The surface this antibody Fv covers is a mostly helical patch, with adjoining loops, on a carrier domain-containing protein from Actinomycetes. It presents methionine, leucine, isoleucine and valine side chains among polar and charged ones. Every structure and binding verdict here comes from computation, not from experiment.

The target, possibly one domain of the full protein: MTSVEDLCTLISGQITWGRGQSPQQLTPDTMLLEMGLLDSLAIMQIVTALNSQAGIVLPDTEIVAANFRSPAALWKLIESLPAGATQ

The starting Fv: VH: EVQLVQSGAEVKKPGESLKISCKGSGYTFTNYAIGWVRQMPGKGLEWMGIIFPRKSLTRYSPSFQGQVTISADKSITTAYLQWSSLKASDTAMYYCARLSESKVPLYIDLWGQGTLVTVSS VL: DIVMTQTPLSSPVTLGQPASISCRSSQSVPNGYGIYGLSWLQQRPGQPPRLLIYEISNRASGVPDRFSGSGAGTDFTLKISRVEAEDVGVYYCMQSSIISATFGGGTKVEIK

Co-folded model of the target and the binder:
Amino acid sequence: MTSVEDLCTLISGQITWGRGQSPQQLTPDTMLLEMGLLDSLAIMQIVTALNSQAGIVLPDTEIVAANFRSPAALWKLIESLPAGATQ
Amino acid sequence: EVQLVQSGAEVKKPGESLKISCKGSGYTFTNYAIGWVRQMPGKGLEWMGIIFPRKSLTRYSPSFQGQVTISADKSITTAYLQWSSLKASDTAMYYCARLSESKVPLYIDLWGQGTLVTVSS
Amino acid sequence: DIVMTQTPLSSPVTLGQPASISCRSSQSVPNGYGIYGLSWLQQRPGQPPRLLIYEISNRASGVPDRFSGSGAGTDFTLKISRVEAEDVGVYYCMQSSIISATFGGGTKVEIK
Repeated sequence: MTSVEDLCTLISGQITWGRGQSPQQLTPDTMLLEMGLLDSLAIMQIVTALNSQAGIVLPDTEIVAANFRSPAALWKLIESLPAGATQ
Repeated sequence: EVQLVQSGAEVKKPGESLKISCKGSGYTFTNYAIGWVRQMPGKGLEWMGIIFPRKSLTRYSPSFQGQVTISADKSITTAYLQWSSLKASDTAMYYCARLSESKVPLYIDLWGQGTLVTVSS
Repeated sequence: DIVMTQTPLSSPVTLGQPASISCRSSQSVPNGYGIYGLSWLQQRPGQPPRLLIYEISNRASGVPDRFSGSGAGTDFTLKISRVEAEDVGVYYCMQSSIISATFGGGTKVEIK
């Protein structure tokens, strides 16, 4: 995981896209919660995928809606993590 | 009727295993997370952990990580809490709780009736 | 870690009089998005807890309007305008996230 664009791809893969919604490349500014793209299950799938696919472990205290508002918000959290949290 | 129905009271000895159940009915089970809450005799409420049954994703409170196993069988709309080796300090009332399936924030909108577990020599 | 501190520990109240219960969080509950839900629960003697108030001030279905919640920042209050015999029990504040909850220590309401 080396860019916010990589994160957008990971997030897009965890969303259940509706019949009228096209699986598109998300942007860093996509309003994930306001657009109804994430529920609590999708957020937990993202948390799991960050660990299994990228070795990133989010602290439980950071698994809050503010950090999942957009890919940019989540990326800012990831950038702030100590090096040991990438394991 | 929308409800969580838990298995009956248990009397156990230290070192025994135990699996208690929480059956959800009257709603789409896989749309909601189930949490477990401990209440020791005369004490307050303690969060133990959560399961999202659709994908069997679990998260434990740090105090309970490695101490219990949370699981679910979505084919019978049932969540479980289990111990491989009970201790006397596991004596408590255990509640299952349904988390609201709304955007955020989450809250507990439904409680089971509780399962009393007594562990004594 | 978030700590939820409730006061008083016990609130003996004359029937028909008001009760007020305070809850203080060690960290600001709303961070600008309302992400940490603040709830109040009632546990009557011998019963499981039940939801009274969610998102600081919204009454759950079937909760009488004598119950009200308020607060901001780190300080929150549950009020019972006129205590009835059925209101005896322990009241908990609760802060929740996507994956967890933290409970206050509880306040026992009893009729004196």

Heavy and light chain residues carry H: and L:, and target residues have no prefix. Numbering is sequential along each chain.

Round 1 tries H:F52→M in CDR-H2, where the phenylalanine rests against S40, L41 and M44. Computed binding goes down sharply, and the Fv can no longer be placed reliably on the target. Methionine is also hydrophobic, so the ring's shape and rigidity probably matter.

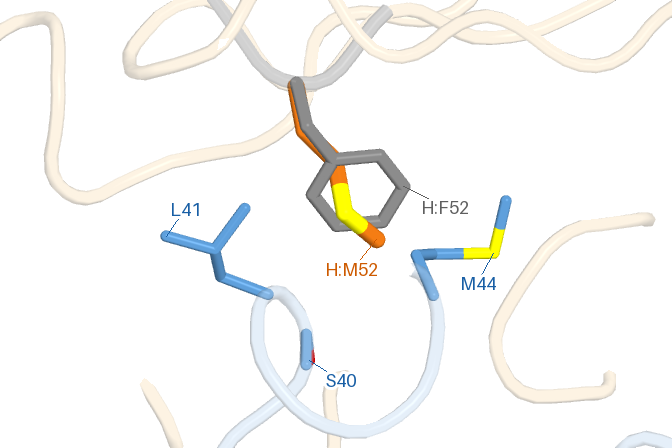
H:F52→M near S40, L41 and M44, with the old side chain gray, the new one orange and target residues blue. Dashes in these pictures mark polar contacts in a single prediction; some don't hold up in repeat predictions, and the text doesn't count them.

Round 2 tries H:L57→Y in the same loop, where the leucine lies on M44 and Q45. The variant is a better predicted binder and becomes the best design so far. Tyrosine keeps those contacts and adds L41 and T48, while H:R59 now meets M44. The larger side chain seems to cover successive turns of the target helix.

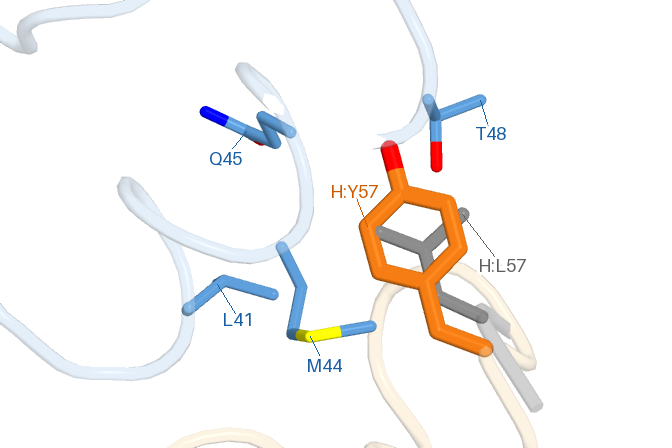
H:L57→Y beside L41, M44, Q45 and T48.

Round 3 moves to CDR-L3 with L:I98→Y. The isoleucine sits among S40, I43, I63 and V64. The predicted effect is strongly negative, with no dependable bound arrangement. This spot between helix and loop may be too closely fitted for a large ring with a hydroxyl.

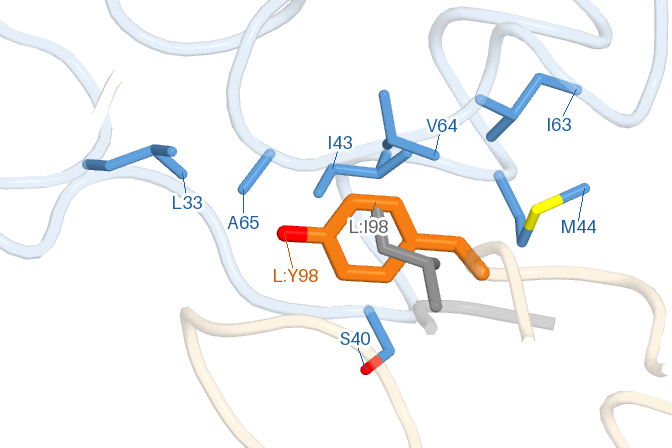
L:I98→Y with surrounding target residues, including S40, I43, I63 and V64.

Round 4 tests L:S97→G, at a neighbouring serine that only grazes I63. Computed binding is about level, and the mutation is not kept. Glycine makes no lasting contact, which suggests the serine's light touch contributes little.

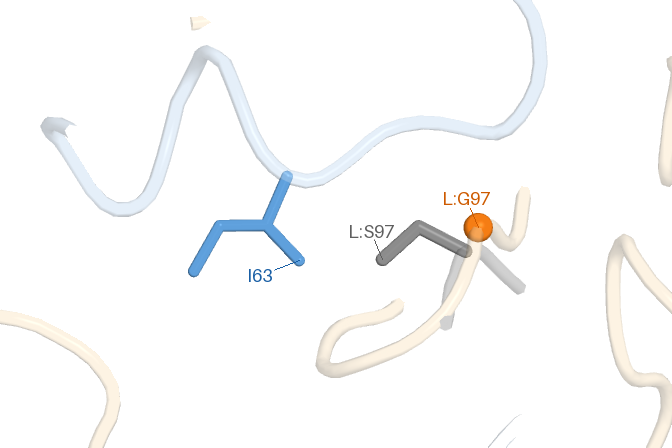
L:S97→G next to I63.

Round 5 combines H:L106→F + L:G32→I + L:Y33→F. The CDR-H3 leucine contacts S40; in CDR-L1, the glycine has no regular partner and the tyrosine leans on L33. The combination outperforms the best design so far in silico, and all three mutations carry forward. L:F33 lies against E34, while H:F106 and L:I32 make no consistent contact. H:V104 picks up S40 and I43, and L:I98 lets go of S40. The gain may come from the loops resettling, but no single mutation can be credited.

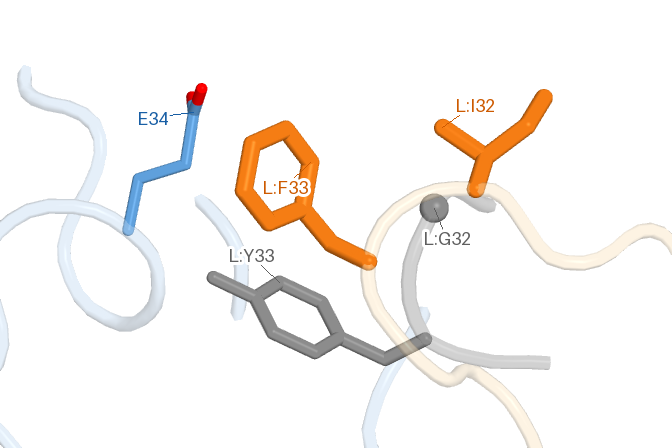
L:Y33→F + L:G32→I near E34, with the old binder laid onto the new pose.

Round 6 tries H:Y57→L + H:K103→R + L:Y36→N. H:Y57 spans L41, M44, Q45 and T48, H:K103 brushes S40, and L:Y36 has no stable contact at this stage. The result is a much poorer predicted binder. Leucine holds only M44, arginine still just brushes S40, and asparagine finds no partner. Lost helix coverage is the likeliest cause, given round 2, though the other mutations may contribute.

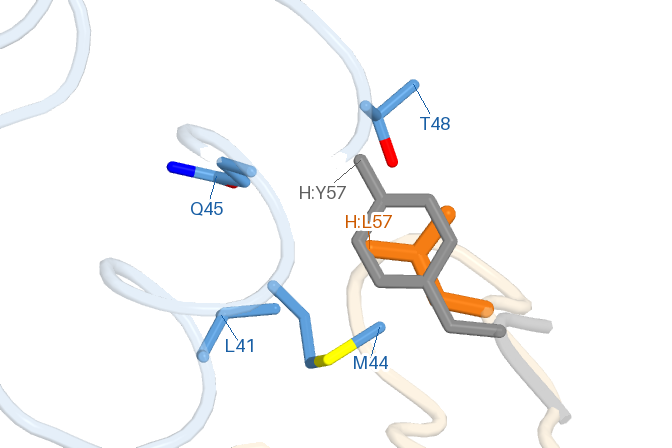
H:Y57→L beside L41, M44, Q45 and T48.

Round 7 tests H:K55→G, at a CDR-H2 lysine that now lightly touches L41 and Q45. Computed binding goes down. Glycine has no persistent contact, and either the missing side chain or a more flexible loop could be responsible.

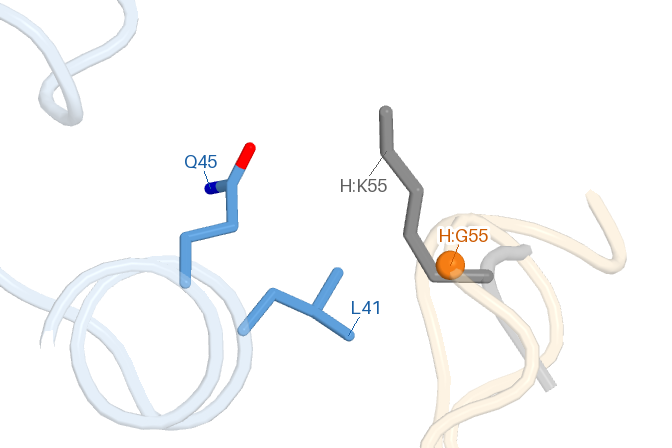
H:K55→G near L41 and Q45.

Round 8 tries L:S97→I, where the serine skims I63 and V64. This variant is predicted to bind far worse. The isoleucine never settles on the target, L:I98 regains S40, and H:V104 loses A65. A branched hydrophobic side chain here may nudge the neighbouring loops out of position.

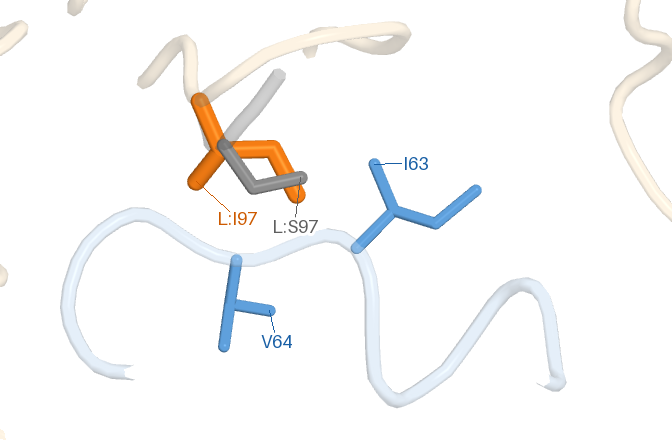
L:S97→I near I63 and V64.

Round 9 combines H:F52→Q + L:G34→L + L:S97→D. The phenylalanine covers S40, L41 and M44, while the glycine has a faint contact with A65, as does the serine with I63 and V64. The predicted effect is roughly neutral, and nothing is carried forward. H:Q52 keeps only L41, and L:L34 has no regular partner. However, L:D97 sits against V64 and A65 and hydrogen bonds to the A65 backbone. L:N31 also gains a backbone hydrogen bond with R69, and L:I32 reaches L33 and E34. Light chain gains plausibly offset a heavy chain loss.

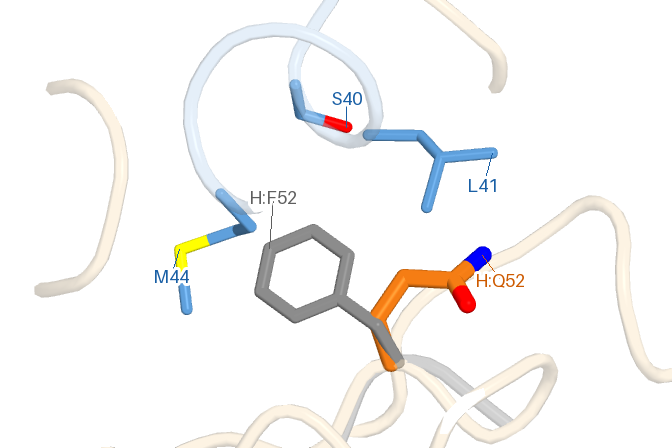
H:F52→Q beside S40, L41 and M44.

Round 10 tests L:I98→L, with the isoleucine lodged against I43, I63 and V64. The variant heavily underperforms in silico and yields no trustworthy complex. The two residues are isomers, so size alone cannot explain it. Together with round 3, this points to a need for isoleucine's particular branched shape.

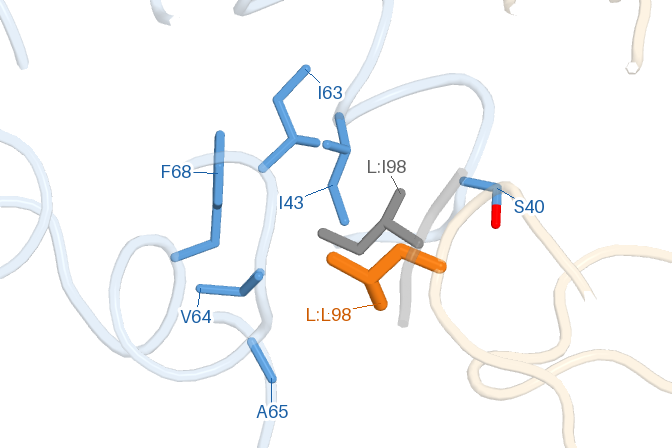
L:I98→L among S40, I43, I63, V64, A65 and F68.

Round 11 tries H:K103→D + L:Y36→G + L:I99→V. The lysine grazes S40, the tyrosine has no lasting contact, and the CDR-L3 isoleucine presses on M44, D60 and I63. Computed binding drops steeply, and the binding geometry becomes uncertain. Valine may leave a gap, aspartate may be repelled by the target's D39, or glycine may loosen CDR-L1; this round cannot separate them.

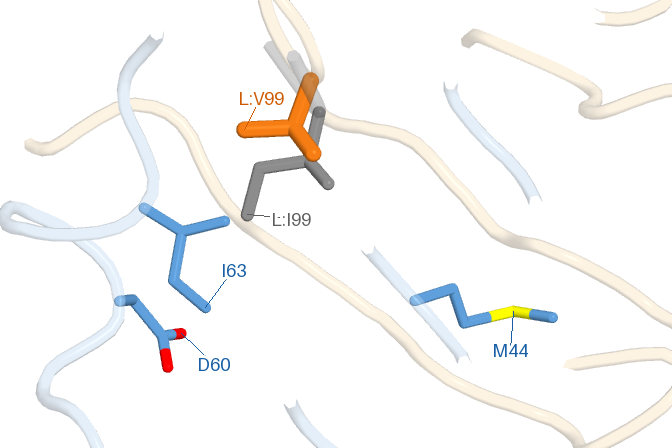
L:I99→V near M44, D60 and I63.

Round 12 pairs H:K55→G + H:P105→L. The lysine skims L41 and Q45, and the CDR-H3 proline has no consistent contact. The pair is predicted to bind better and becomes part of the best design so far. H:G55 has no partner and H:L105 only brushes A65, but H:E101 now hydrogen bonds to the side chain and backbone of S40. In exchange, H:E101 sits near the like-charged D39, and H:V104 loses S40 and A65. Since H:K55→G alone is unfavorable in the same background, replacing the proline probably drives the gain, perhaps by freeing the CDR-H3 backbone.

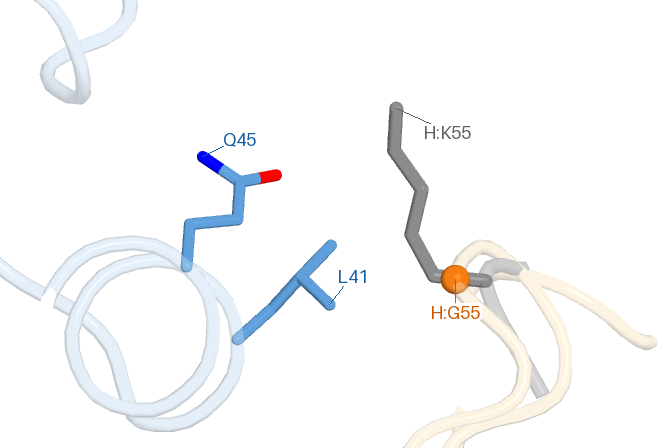
H:K55→G beside L41 and Q45.

Round 13 combines H:Y57→V + H:R59→Y + L:F33→K. The tyrosine lies along L41, M44, Q45 and T48, the arginine touches M44 and forms a salt bridge with D60, and the phenylalanine covers L33 and E34. The predicted effect is severely negative, leaving no reliable contacts to read. Losing two contacting rings and the charge partner of D60 could all matter.

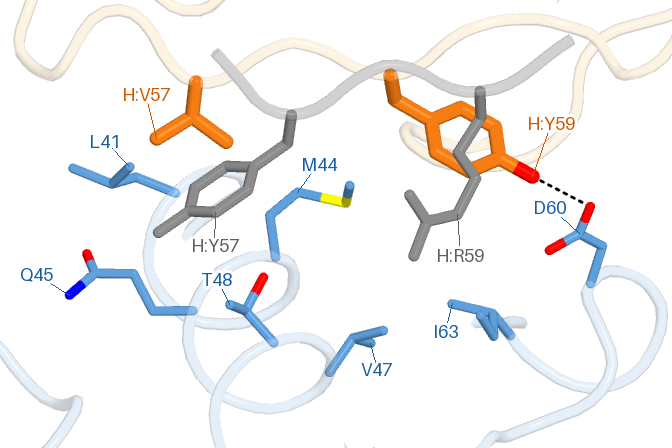
H:Y57→V + H:R59→Y with target residues including L41, M44, Q45, T48 and D60.

Round 14 tries H:F52→I + L:F33→Y + L:I99→L. H:F52 contacts S40, L41 and M44; L:F33 contacts L33 and E34; and L:I99 contacts M44, D60 and I63. The variant is a far poorer predicted binder, with no convincing placement. Reshaping two side chains around M44 may spoil the fit even though both stay hydrophobic, but neither is tested alone.

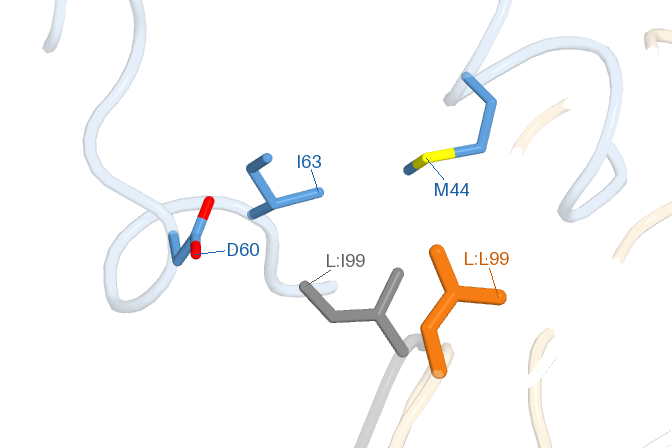
L:I99→L near M44, D60 and I63.

Round 15 pairs H:R54→Y + H:R59→L in CDR-H2. The first arginine rests on L41, and the second meets M44 and pairs with D60. Computed binding goes down a long way, and the complex is too uncertain to interpret. Leucine cannot form the D60 salt bridge, a suspect shared with round 13, although H:R54→Y may also be costly.

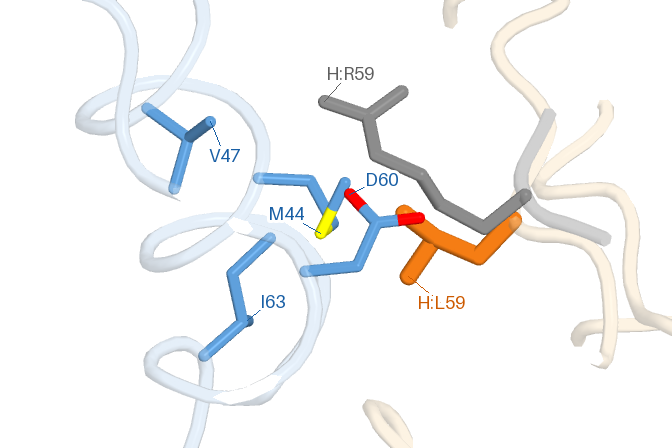
H:R59→L near M44, V47, D60 and I63, with the variant laid onto the earlier design's pose.

Round 16 tests H:F52→Q alone, with the ring still on S40, L41 and M44. It is predicted to bind much worse. Glutamine retains L41 and M44 but loses S40, and H:E101 is no longer close to D39. A flexible polar side chain apparently substitutes poorly for the ring. That supports compensation by the light chain in round 9, though the background differs.

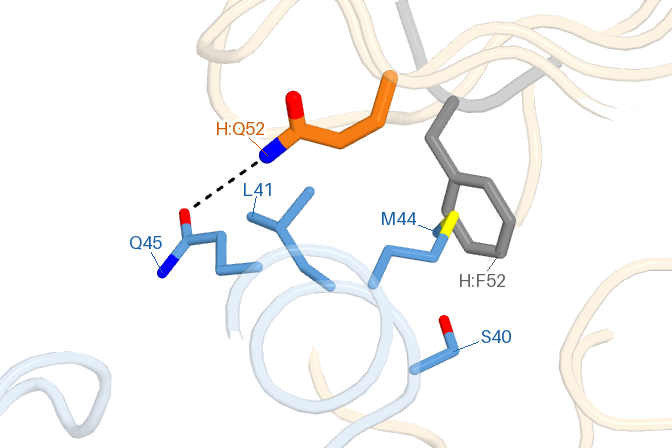
H:F52→Q with S40, L41, M44 and Q45.

Round 17 revisits L:S97→G, where the serine now has no regular target contact. Computed binding goes up, and the mutation is kept. Glycine has no partner either, but H:K103 gains a hydrogen bond to the L33 backbone and H:V104 recovers A65, while L:I98 loses I43. The effect looks indirect. As the same mutation is neutral in round 4, the extra room or flexibility may help only once the surrounding loops have changed.

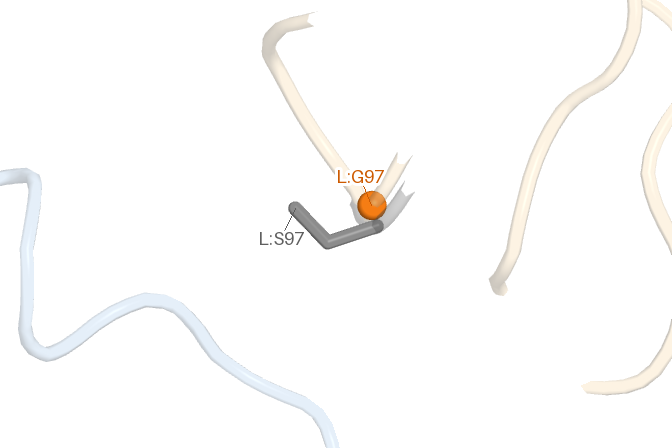
L:S97→G, with no target residue close enough to be drawn.

Round 18 tries H:K103→Q + L:I35→L. The lysine hydrogen bonds to the L33 backbone, and the CDR-L1 isoleucine currently has no stable contact. Predicted binding is essentially unchanged, so the pair is not kept. Glutamine only grazes L33 and leucine stays unengaged, which suggests that this hydrogen bond is dispensable.

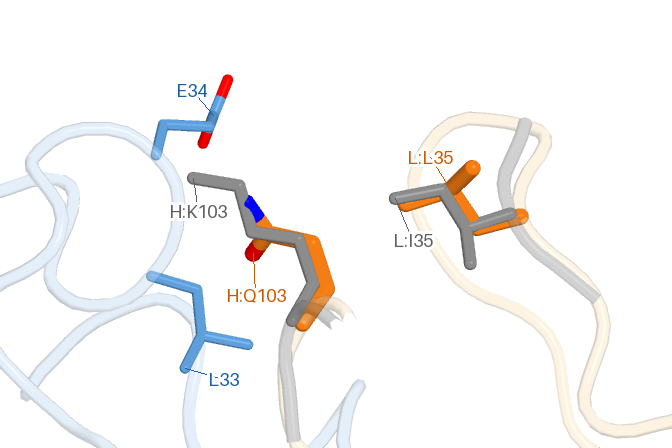
H:K103→Q + L:I35→L near L33 and E34.

The overall best is the round 17 design, a far better predicted binder than the start, with a confidently modelled interface. It carries H:K55→G + H:L57→Y + H:P105→L + H:L106→F + L:G32→I + L:Y33→F + L:S97→G.

Its sequence: VH: EVQLVQSGAEVKKPGESLKISCKGSGYTFTNYAIGWVRQMPGKGLEWMGIIFPRGSYTRYSPSFQGQVTISADKSITTAYLQWSSLKASDTAMYYCARLSESKVLFYIDLWGQGTLVTVSS VL: DIVMTQTPLSSPVTLGQPASISCRSSQSVPNIFGIYGLSWLQQRPGQPPRLLIYEISNRASGVPDRFSGSGAGTDFTLKISRVEAEDVGVYYCMQSGIISATFGGGTKVEIK

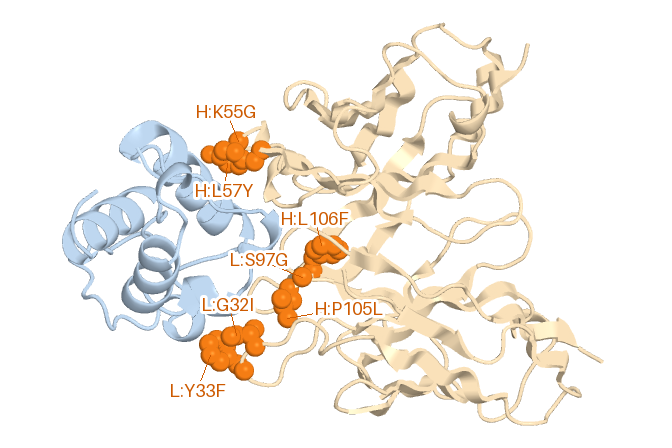
The whole final complex, with the target pale blue, the binder pale orange and side chains that differ from the start as orange spheres.

Against this target, the predictions favor aromatic cover of the helix running from S40 to T48, supplied by H:F52 and H:Y57. They also favor isoleucine at L:98, against I63 and V64. L:I99 beside M44 and the H:R59 salt bridge to D60 look worth keeping, though that evidence comes only from combined mutations. Around this core, the best model has hydrophobic L:I32 and L:F33 over L33, H:V104 on D39, I43 and A65, and H:E101 hydrogen bonding to S40. Leucine at H:105 and glycine at L:97 appear to help indirectly, in a suitable background.

The predictions argue against replacing the H:52 ring, shrinking H:57, or putting isoleucine at L:97. They also warn against treating hydrophobic residues as interchangeable, since at L:98 even leucine carries a large computed penalty.